The binder covers a patch of β-strands and nearby loops on a thioesterase from Haloferacaceae, a surface where acidic side chains mingle with basic, aromatic and aliphatic ones. It is a nanobody, numbered sequentially along its chain rather than by an antibody scheme. All structures and binding effects here are computed, and however plausible, none has been measured.

Target sequence: MSFVTEVEVRFRDHDSFGHVNNAVYATYCEQARVGYFEKVMGVPLSDPHIVVAHLELDYRAPIEGVGTAEVKVEAGEIGGKSFPLYYEISYEGEVVATGETVQVAMDEAGRPTRVPDSWREAIAAHP

Starting binder: QVQLQESGGGLVQAGGSLRLSCAASGNTRGIREMGWYRQAPGKEREFVAAIYLLGSTQYADSVKGRFTISRDNAKNTVYLQMNSLKPEDTAVYYCASGFGKYWGQGTQVTVSS

Structure prediction before any mutation:
Amino acid sequence: MSFVTEVEVRFRDHDSFGHVNNAVYATYCEQARVGYFEKVMGVPLSDPHIVVAHLELDYRAPIEGVGTAEVKVEAGEIGGKSFPLYYEISYEGEVVATGETVQVAMDEAGRPTRVPDSWREAIAAHP
Amino acid sequence: QVQLQESGGGLVQAGGSLRLSCAASGNTRGIREMGWYRQAPGKEREFVAAIYLLGSTQYADSVKGRFTISRDNAKNTVYLQMNSLKPEDTAVYYCASGFGKYWGQGTQVTVSS
């Protein structure tokens, strides 16, 4: 079952073309990802041991208003040192974007390291 | 290089039900949505329903409450459960994916009054 959270769609998110700027969708993913780290993985915001190495977004429909968007997040197959998160962003009941990020686990020296077993177990318990 | 194969079409009385299936094969990595469109004779193809990778769904207004889209990830198969069918639902139903890049051959649904 996907982790689901709400993000605020603000007037300031819009550009001069009359809809939410494409780059802002990445910030919606980031807000949802932080929630996933804390609520699903038990990894607080202050933990420096995760780096996002990749982002993909597909834009399906513009957001032309303000209010709230819903973001679903699920992990995919966990690799050795990395794991994907998938996103679906909905606004007023319609999917407006989909995305993927790849997170890399980091050791104290800032080098890629094996994804901890505690993260693997937490993700498996709450897909 | 994705192949989509529909099945489950046929003739049904108004008020009846049908379940369509769409099996995807080939290189399905990167597919983030699958869905159904339909085309009645003399009309333009119209959107019916879509399901996204994480289970979000979307329906045309004309089918909301009557049709349900679902997915079996283990089988790479998407289903369209069509209930309370009306004669105006008569059409060729097409499975589509990749935002219109891949299409099946279509399956005929005919609803008699």
């Amino acid at each position: 079952m996907s982790f689901v959270t709400e993000v605020e769609v603000r007037f300031r998110d819009h550009d001069s073309f009359g809809h939410v700027n494409n780059a802002v969708y990445a910030t919606y993913c980031e807000q949802a990802r932080v929630g996933y780290f804390e609520k699903v993985m038990g990894v607080p915001l202050s933990d420096p041991h995760i780096v996002v190495a990749h982002l993909e977004l597909d834009y399906r429909a513009p957001i032309e208003g303000v209010g709230t968007a819903e973001v679903k997040v699920e992990a995919g197959e966990i690799g050795g040192k990395s794991f994907p998160l998938y996103y679906e962003i909905s606004y007023e009941g319609e999917v407006v974007a989909t995305g993927e990020t790849v997170q890399v686990a980091m050791d104290e020296a800032g080098r890629p390291t094996r994804v901890p077993d505690s993260w693997r177990e937490a993700i498996a318990a709450h897909p | 290089q994705v192949q989509l194969q529909e099945s489950g079409g046929g003739l049904v009385q108004a008020g009846g039900s049908l379940r369509l299936s769409c099996a995807a094969s080939g290189n399905t990595r990167g597919i983030r949505e699958m869905g159904w469109y339909r085309q009645a004779p003399g009309k333009e193809r119209e959107f019916v329903a879509a399901i996204y990778l994480l289970g979000s769904t979307q329906y045309a207004d004309s089918v909301k409450g009557r049709f349900t889209i679902s997915r079996d990830n283990a089988k790479n198969t998407v289903y369209l459960q069509m209930n309370s069918l009306k004669p105006e639902d008569t059409a060729v139903y097409y499975c589509a994916s990749g935002f219109g890049k891949y299409w099946g051959q279509g399956t005929q649904v005919t609803v008699s009054s």

Each candidate makes replacements in the running best, initially the starting binder, and is compared with it. Replaced positions are always the binder's, with 29, 32 and 33 in CDR1, 52 to 58 in CDR2, and 99 and 101 in CDR3.

## Candidate 1

Q: G55 grazes target K72 and E88, and F99 lies against target D58 and R60. What follows from G to I at position 55 and F to Y at position 99?

A: The candidate ranks far worse, with no reliable pose. Isoleucine may strain a turn suited to glycine, but neither replacement is isolated.

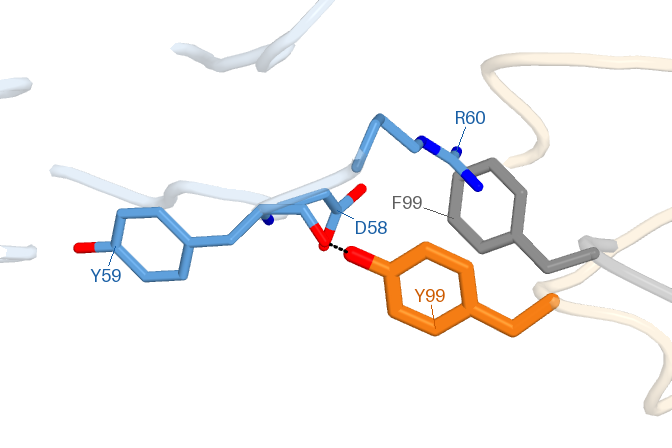
F to Y at position 99 near target D58 and R60, with the old side chain gray, the new one orange and target residues blue. In every panel, a dashed line is a polar contact in that particular model; the discussion ignores those that don't recur across predictions.

## Candidate 2

Q: R32 forms salt bridges with target E56, D58 and E100. L53 and L54 meet target Y86 and E88, and F99 meets target D58 and R60. What about R to Y at position 32, L to P at 53, L to I at 54 and F to L at 99?

A: Computed binding drops sharply, and placement becomes uncertain. Losing arginine's charge or constraining the backbone with proline could each be responsible.

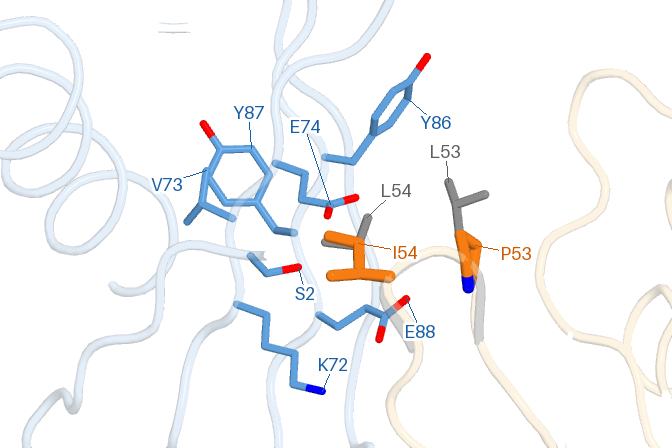
Replacements at 53 (L to P) and 54 (L to I), overlaid on the earlier pose near target Y86 and E88.

## Candidate 3

Q: F99 rests on target D58 and R60. How does F to N at position 99 fare?

A: It comes out ahead in the prediction and becomes the running best. N99 still touches target D58 and now hydrogen-bonds to target R60, while binder R32 trades its bridge to target E100 for a hydrogen bond to target T98. A small amide probably suits these charged neighbours better than a nonpolar ring.

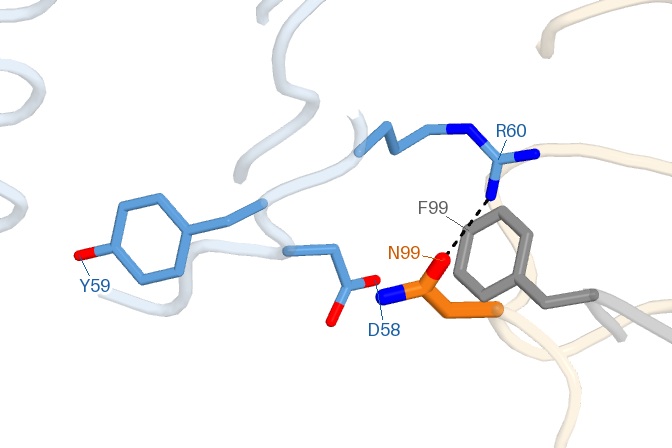
F to N at position 99, beside target D58, Y59 and R60.

## Candidate 4

Q: Q58 hydrogen-bonds to target E94 and touches target V95. What does Q to K at position 58 do?

A: It ranks worse. Lysine only brushes target E94, forming no salt bridge, and binder Y52 loses its hydrogen bond to target R60. An opposite charge nearby apparently offers little unless the groups actually pair.

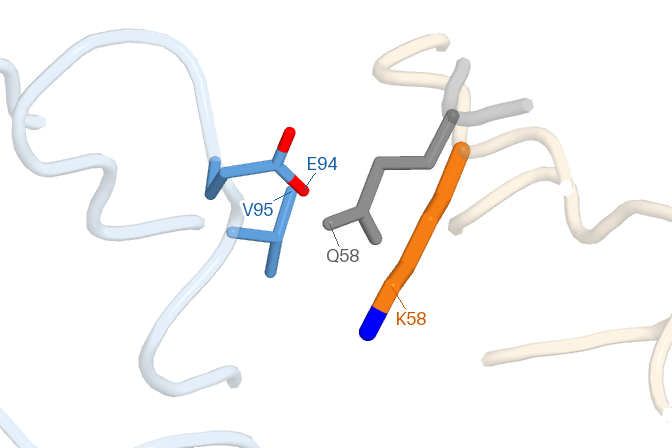
Q to K at position 58, with target E94 and V95.

## Candidate 5

Q: R29 grazes target E100, R32 pairs with target E56 and D58, Y52 bonds to target R60, and S56 to target K72 and E88. What comes of R to Y at position 29, R to L at 32, Y to I at 52 and S to W at 56?

A: The candidate falls far behind in the prediction and has no dependable pose. Stripping so many polar partners from a charged surface is a plausible cause.

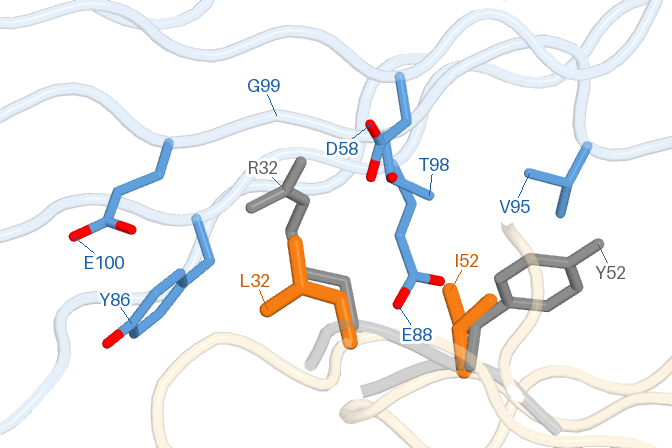
Replacements at 32 (R to L) and 52 (Y to I), overlaid on the earlier pose near target D58, V95 and T98.

## Candidate 6

Q: Y52 hydrogen-bonds to target R60 and lies against target E88, V95 and T98. G55 skims target K72 and E88. How do Y to M at position 52 and G to K at 55 compare?

A: Computed binding goes down. Methionine keeps the packing without the hydrogen bond, lysine adds no firm contact, and binder E33 loses its salt bridge to target R60. Poorer pairing around that arginine may be the cost.

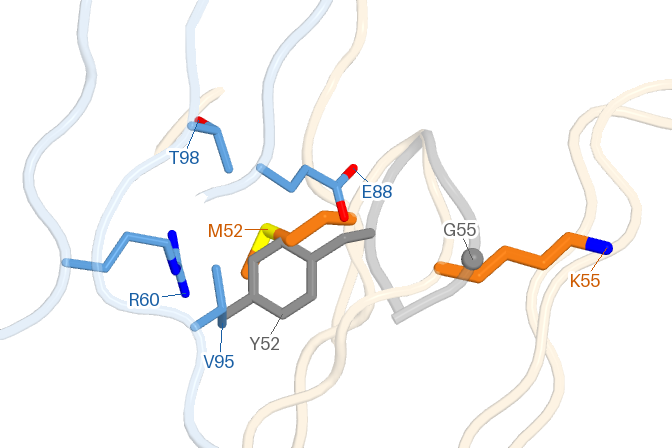
Y to M at position 52 and G to K at 55, with target R60, E88, V95 and T98.

## Candidate 7

Q: R32 pairs with target E56 and D58, Y52 bonds to target R60, L53 touches target Y86, and Q58 bonds to target E94. What happens with R to K at position 32, Y to V at 52, L to Y at 53 and Q to L at 58?

A: They rank far worse, yielding no trustworthy pose. Lysine keeps the charge but lacks arginine's broad bonding group, one of several possible explanations.

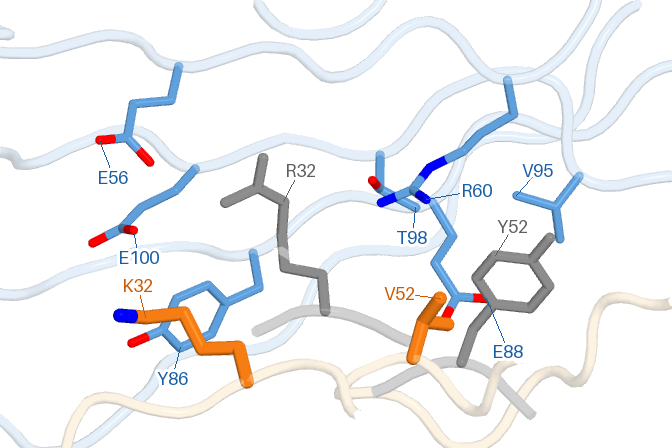
R to K at position 32 and Y to V at 52, near target E56, R60 and V95.

## Candidate 8

Q: Y52 spans target R60, E88, V95 and T98. What is the effect of Y to G at position 52?

A: This replacement alone is predicted to weaken binding greatly, and no convincing pose remains. Glycine removes both ring and hydroxyl, probably leaving a gap and a looser loop.

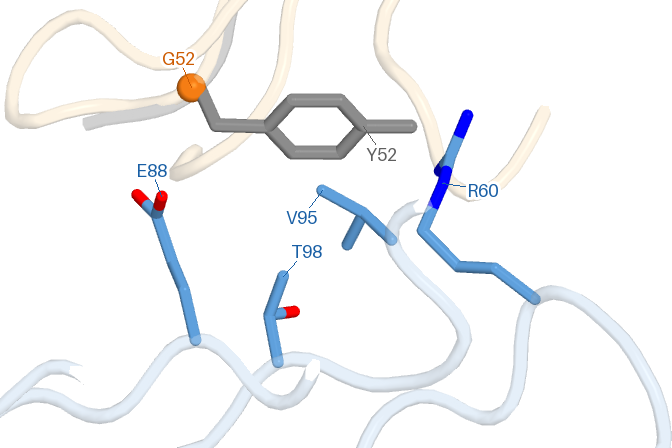
Y to G at position 52, overlaid on the earlier pose with target R60, E88, V95 and T98.

## Candidate 9

Q: S56 hydrogen-bonds to target K72 and E88, and N99 to target R60. What about S to T at position 56 and N to Y at 99?

A: The pair comes out behind in the prediction. Threonine keeps serine's bonds and touches target V95. Tyrosine bonds to target T98 instead of R60, and binder E33 loses its bridge to target R60, suggesting that the ring disturbs this polar cluster.

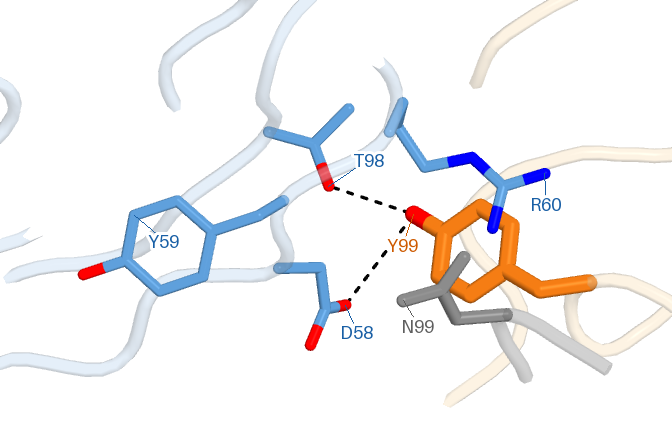
N to Y at position 99, with target D58, R60 and T98.

## Candidate 10

Q: E33 forms a salt bridge with target R60. L53 touches target Y86 and bonds through the backbone to target E88. How do E to Y at position 33 and L to R at 53 fare?

A: Computed binding falls steeply. R53 keeps leucine's contacts, whereas Y33 leans on target R60 without a charge to pair with it. The lost bridge is the likelier cause.

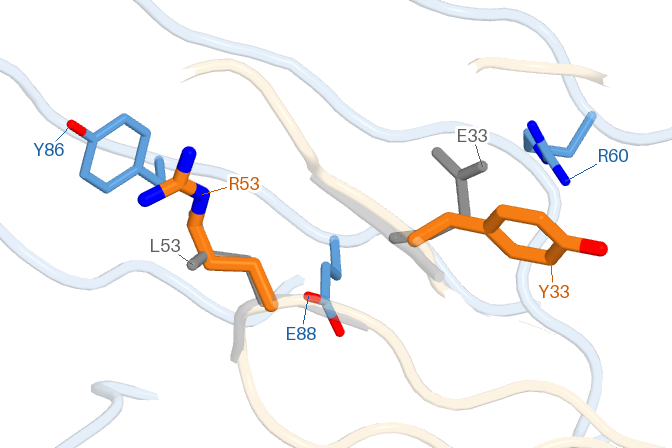
E to Y at position 33 and L to R at 53, with target R60, Y86 and E88.

## Candidate 11

Q: L54 nestles against target K72 to E74 and Y86 to E88, and N99 sits by target D58 and R60. What follows from L to R at position 54 and N to E at 99?

A: The candidate ranks far worse and cannot be placed reliably. Arginine may fit poorly where leucine packed, or glutamate may repel target D58.

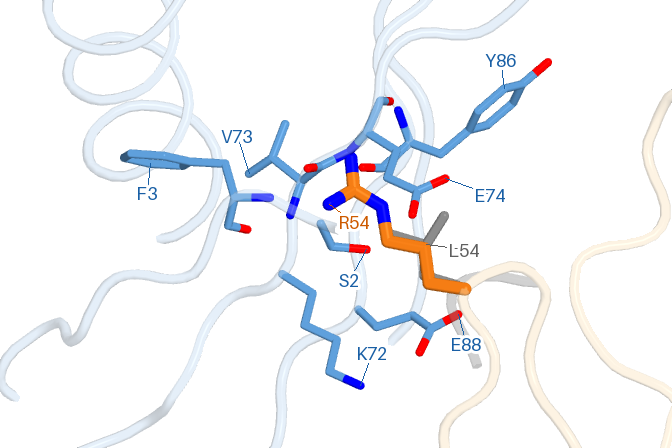
L to R at position 54, overlaid on the earlier pose near target K72, E74 and Y86.

## Candidate 12

Q: Y52 and N99 bond to target R60, L54 lies against target K72 and Y86, and G55 grazes target E88. What comes of Y to F at position 52, L to Y at 54, G to A at 55 and N to Y at 99?

A: They land far behind in the prediction, without a credible pose. Losing the groups that bonded to target R60 may contribute, but no contacts are available to confirm it.

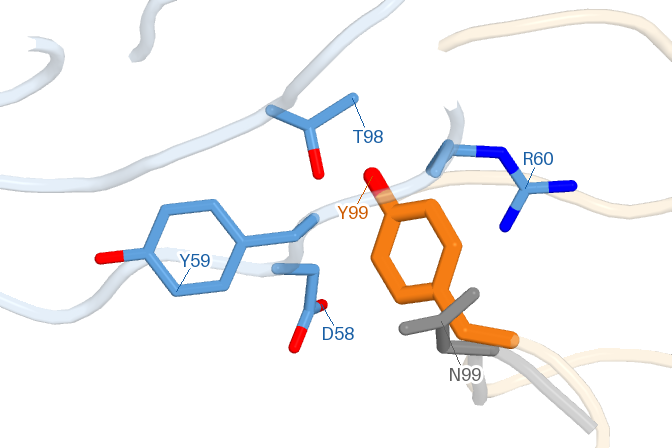
N to Y at position 99, overlaid on the earlier pose with target D58, R60 and T98.

## Candidate 13

Q: L54 lies across target K72 to E74 and Y86 to E88. What does L to F at position 54 do?

A: Computed binding is about unchanged, and the running best stays. Phenylalanine covers the same residues, though backbone bonds to target E88 are lost and binder R32 regains target E100. The site seems to tolerate a larger hydrophobic group.

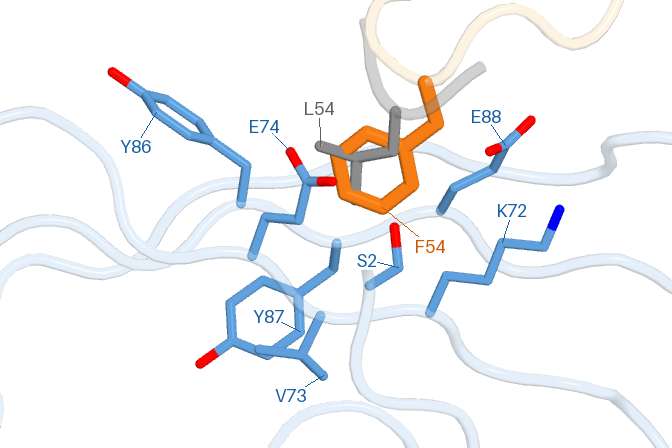
L to F at position 54, with target K72, E74, Y86 and E88.

## Candidate 14

Q: N99 touches target D58 and bonds to target R60. How does N to Y at position 99 fare alone?

A: It ranks worse. Tyrosine hydrogen-bonds to target D58 and T98 but not R60, while binder R32 loses contact with target T98 and binder E33 stops packing against target R60. As with phenylalanine, a ring here may crowd its neighbours.

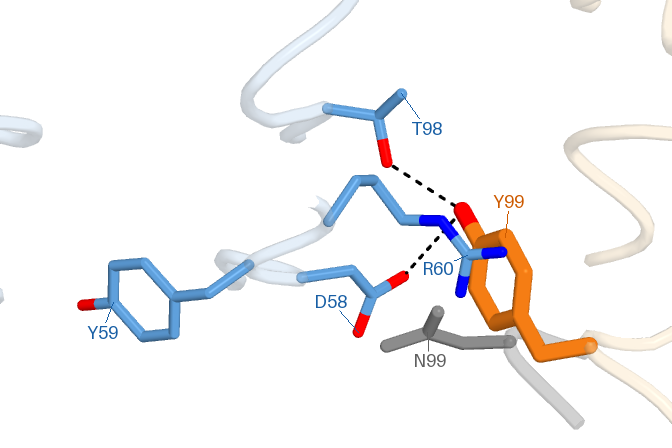
N to Y at position 99, beside target D58, Y59, R60 and T98.

## Candidate 15

Q: L53 meets target Y86 and E88, while K101 has no lasting target contact. What about L to I at position 53 and K to R at 101?

A: Together they are predicted to strengthen binding, and both carry forward. I53 still touches target Y86, the backbone bond to target E88 shifts to binder G55, and binder R32 recovers target E100. R101 makes no lasting contact, so the gain may be indirect, and neither replacement can claim it alone.

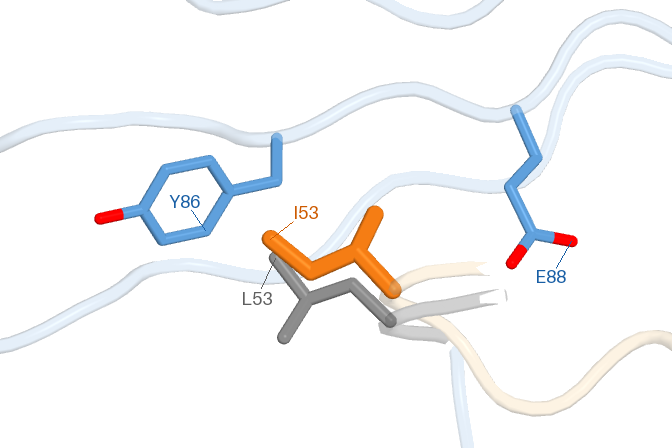
L to I at position 53, with target Y86 and E88.

## Candidate 16

Q: S56 hydrogen-bonds to target K72 and E88. What is the effect of S to L at position 56?

A: Computed binding goes down sharply, and the pose becomes unreliable. Leucine probably wedges nonpolar bulk between charged groups that a hydroxyl had satisfied.

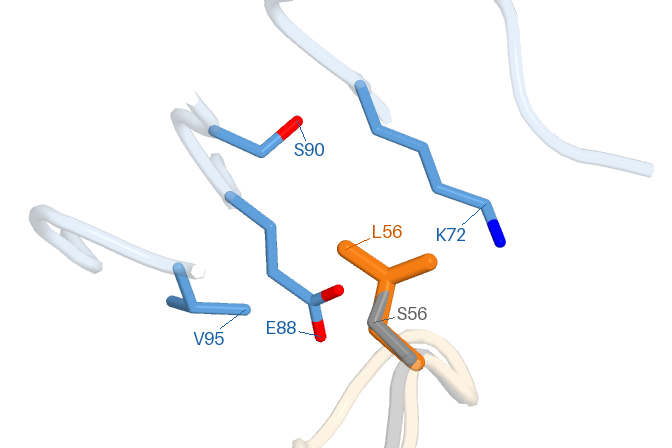
S to L at position 56, with target K72, E88, S90 and V95.

## Candidate 17

Q: I53 rests on target Y86, and T57 has no lasting target contact. How do I to R at position 53 and T to I at 57 compare?

A: They rank about level with the running best, which stays. R53 touches target Y86 and bonds through the backbone to target E88, while I57 remains out of contact. The new charge finds no partner, perhaps explaining the tie.

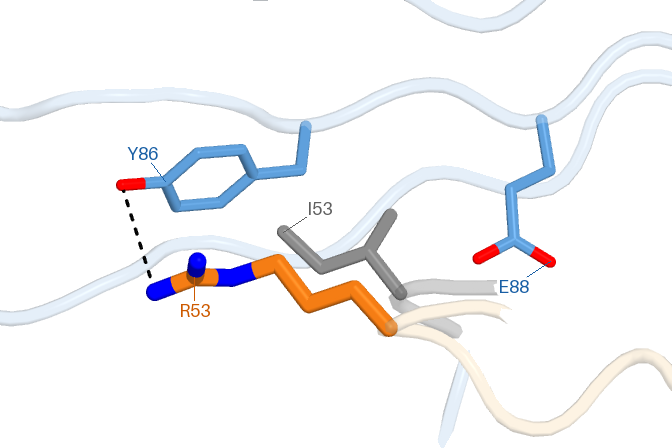
I to R at position 53, with target Y86 and E88.

## Candidate 18

Q: I53 and L54 touch target Y86, T57 has no lasting contact, and Q58 bonds to target E94. What happens with I to R at position 53, L to F at 54, T to I at 57 and Q to S at 58?

A: The candidate comes out ahead in the prediction and becomes the running best. R53 now forms a salt bridge with target E74, F54 extends to target S2, and S58 only skims target E94. Binder R29 switches from target E100 to E77. The first three replacements were neutral in earlier candidates, so the gain may come from their combination or from serine.

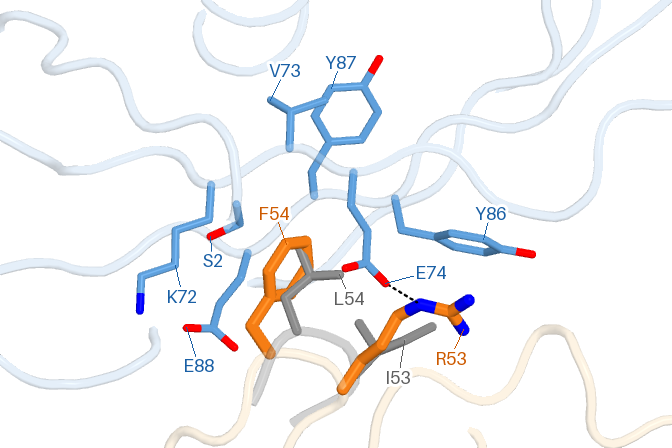
I to R at position 53 and L to F at 54, with target S2, E74 and Y86.

## Candidate 19

Q: R53 pairs with target E74, F54 reaches target S2, S58 skims target E94, and N99 bonds to target Y59 and R60. What follows from R to L at position 53, F to L at 54, S to K at 58 and N to Y at 99?

A: They rank far worse. The leucines restore backbone bonds to target E88, but the bridges to target E74 and E77 disappear. K58 hardly reaches target E94, and Y99 bonds to target D58 and T98 instead. Those last two residues each ranked worse alone, so the losses probably add up.

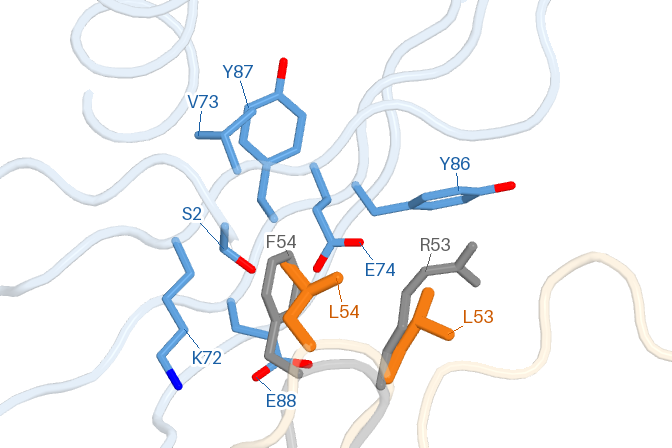
R to L at position 53 and F to L at 54, with target S2, E74, Y86 and E88.

## What the target wants

Candidate 18 is the overall best, ranking far better than the start with a confidently predicted interface. It carries forward R53, F54, I57, S58, N99 and R101.

Final binder: QVQLQESGGGLVQAGGSLRLSCAASGNTRGIREMGWYRQAPGKEREFVAAIYRFGSISYADSVKGRFTISRDNAKNTVYLQMNSLKPEDTAVYYCASGNGRYWGQGTQVTVSS

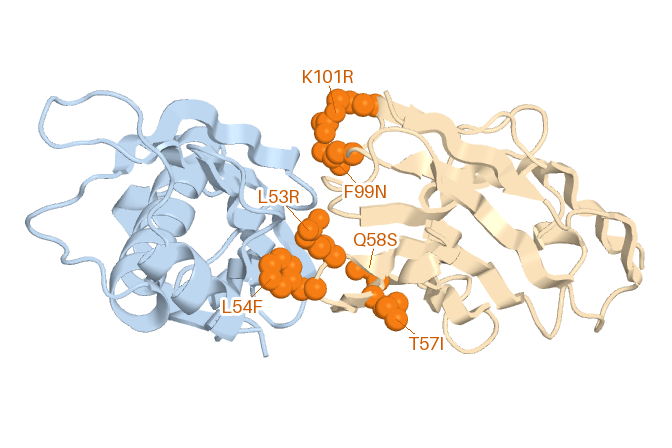
The final complex, with the target pale blue, the binder pale orange and side chains that differ from the start as orange spheres.

The predictions favor arginines facing the target's acids: binder R32 with target E56, D58 and E100, R53 with target E74, R29 with target E77 and, in the final model, R101 with target D58. Their individual contributions remain untested. Around target R60, they favor an acid at binder position 33, tyrosine at 52 and a small amide at 99. Position 54 suits leucine or phenylalanine against the strands bearing target K72 and Y86, and position 56 suits a small hydroxyl beside target E88.

They disfavor glycine at 52, leucine at 56, lysine at 58 and aromatic rings at 99. Every candidate replacing binder R32, E33 or G55 also ranks worse, though always alongside other replacements, so keeping those residues is the cautious choice.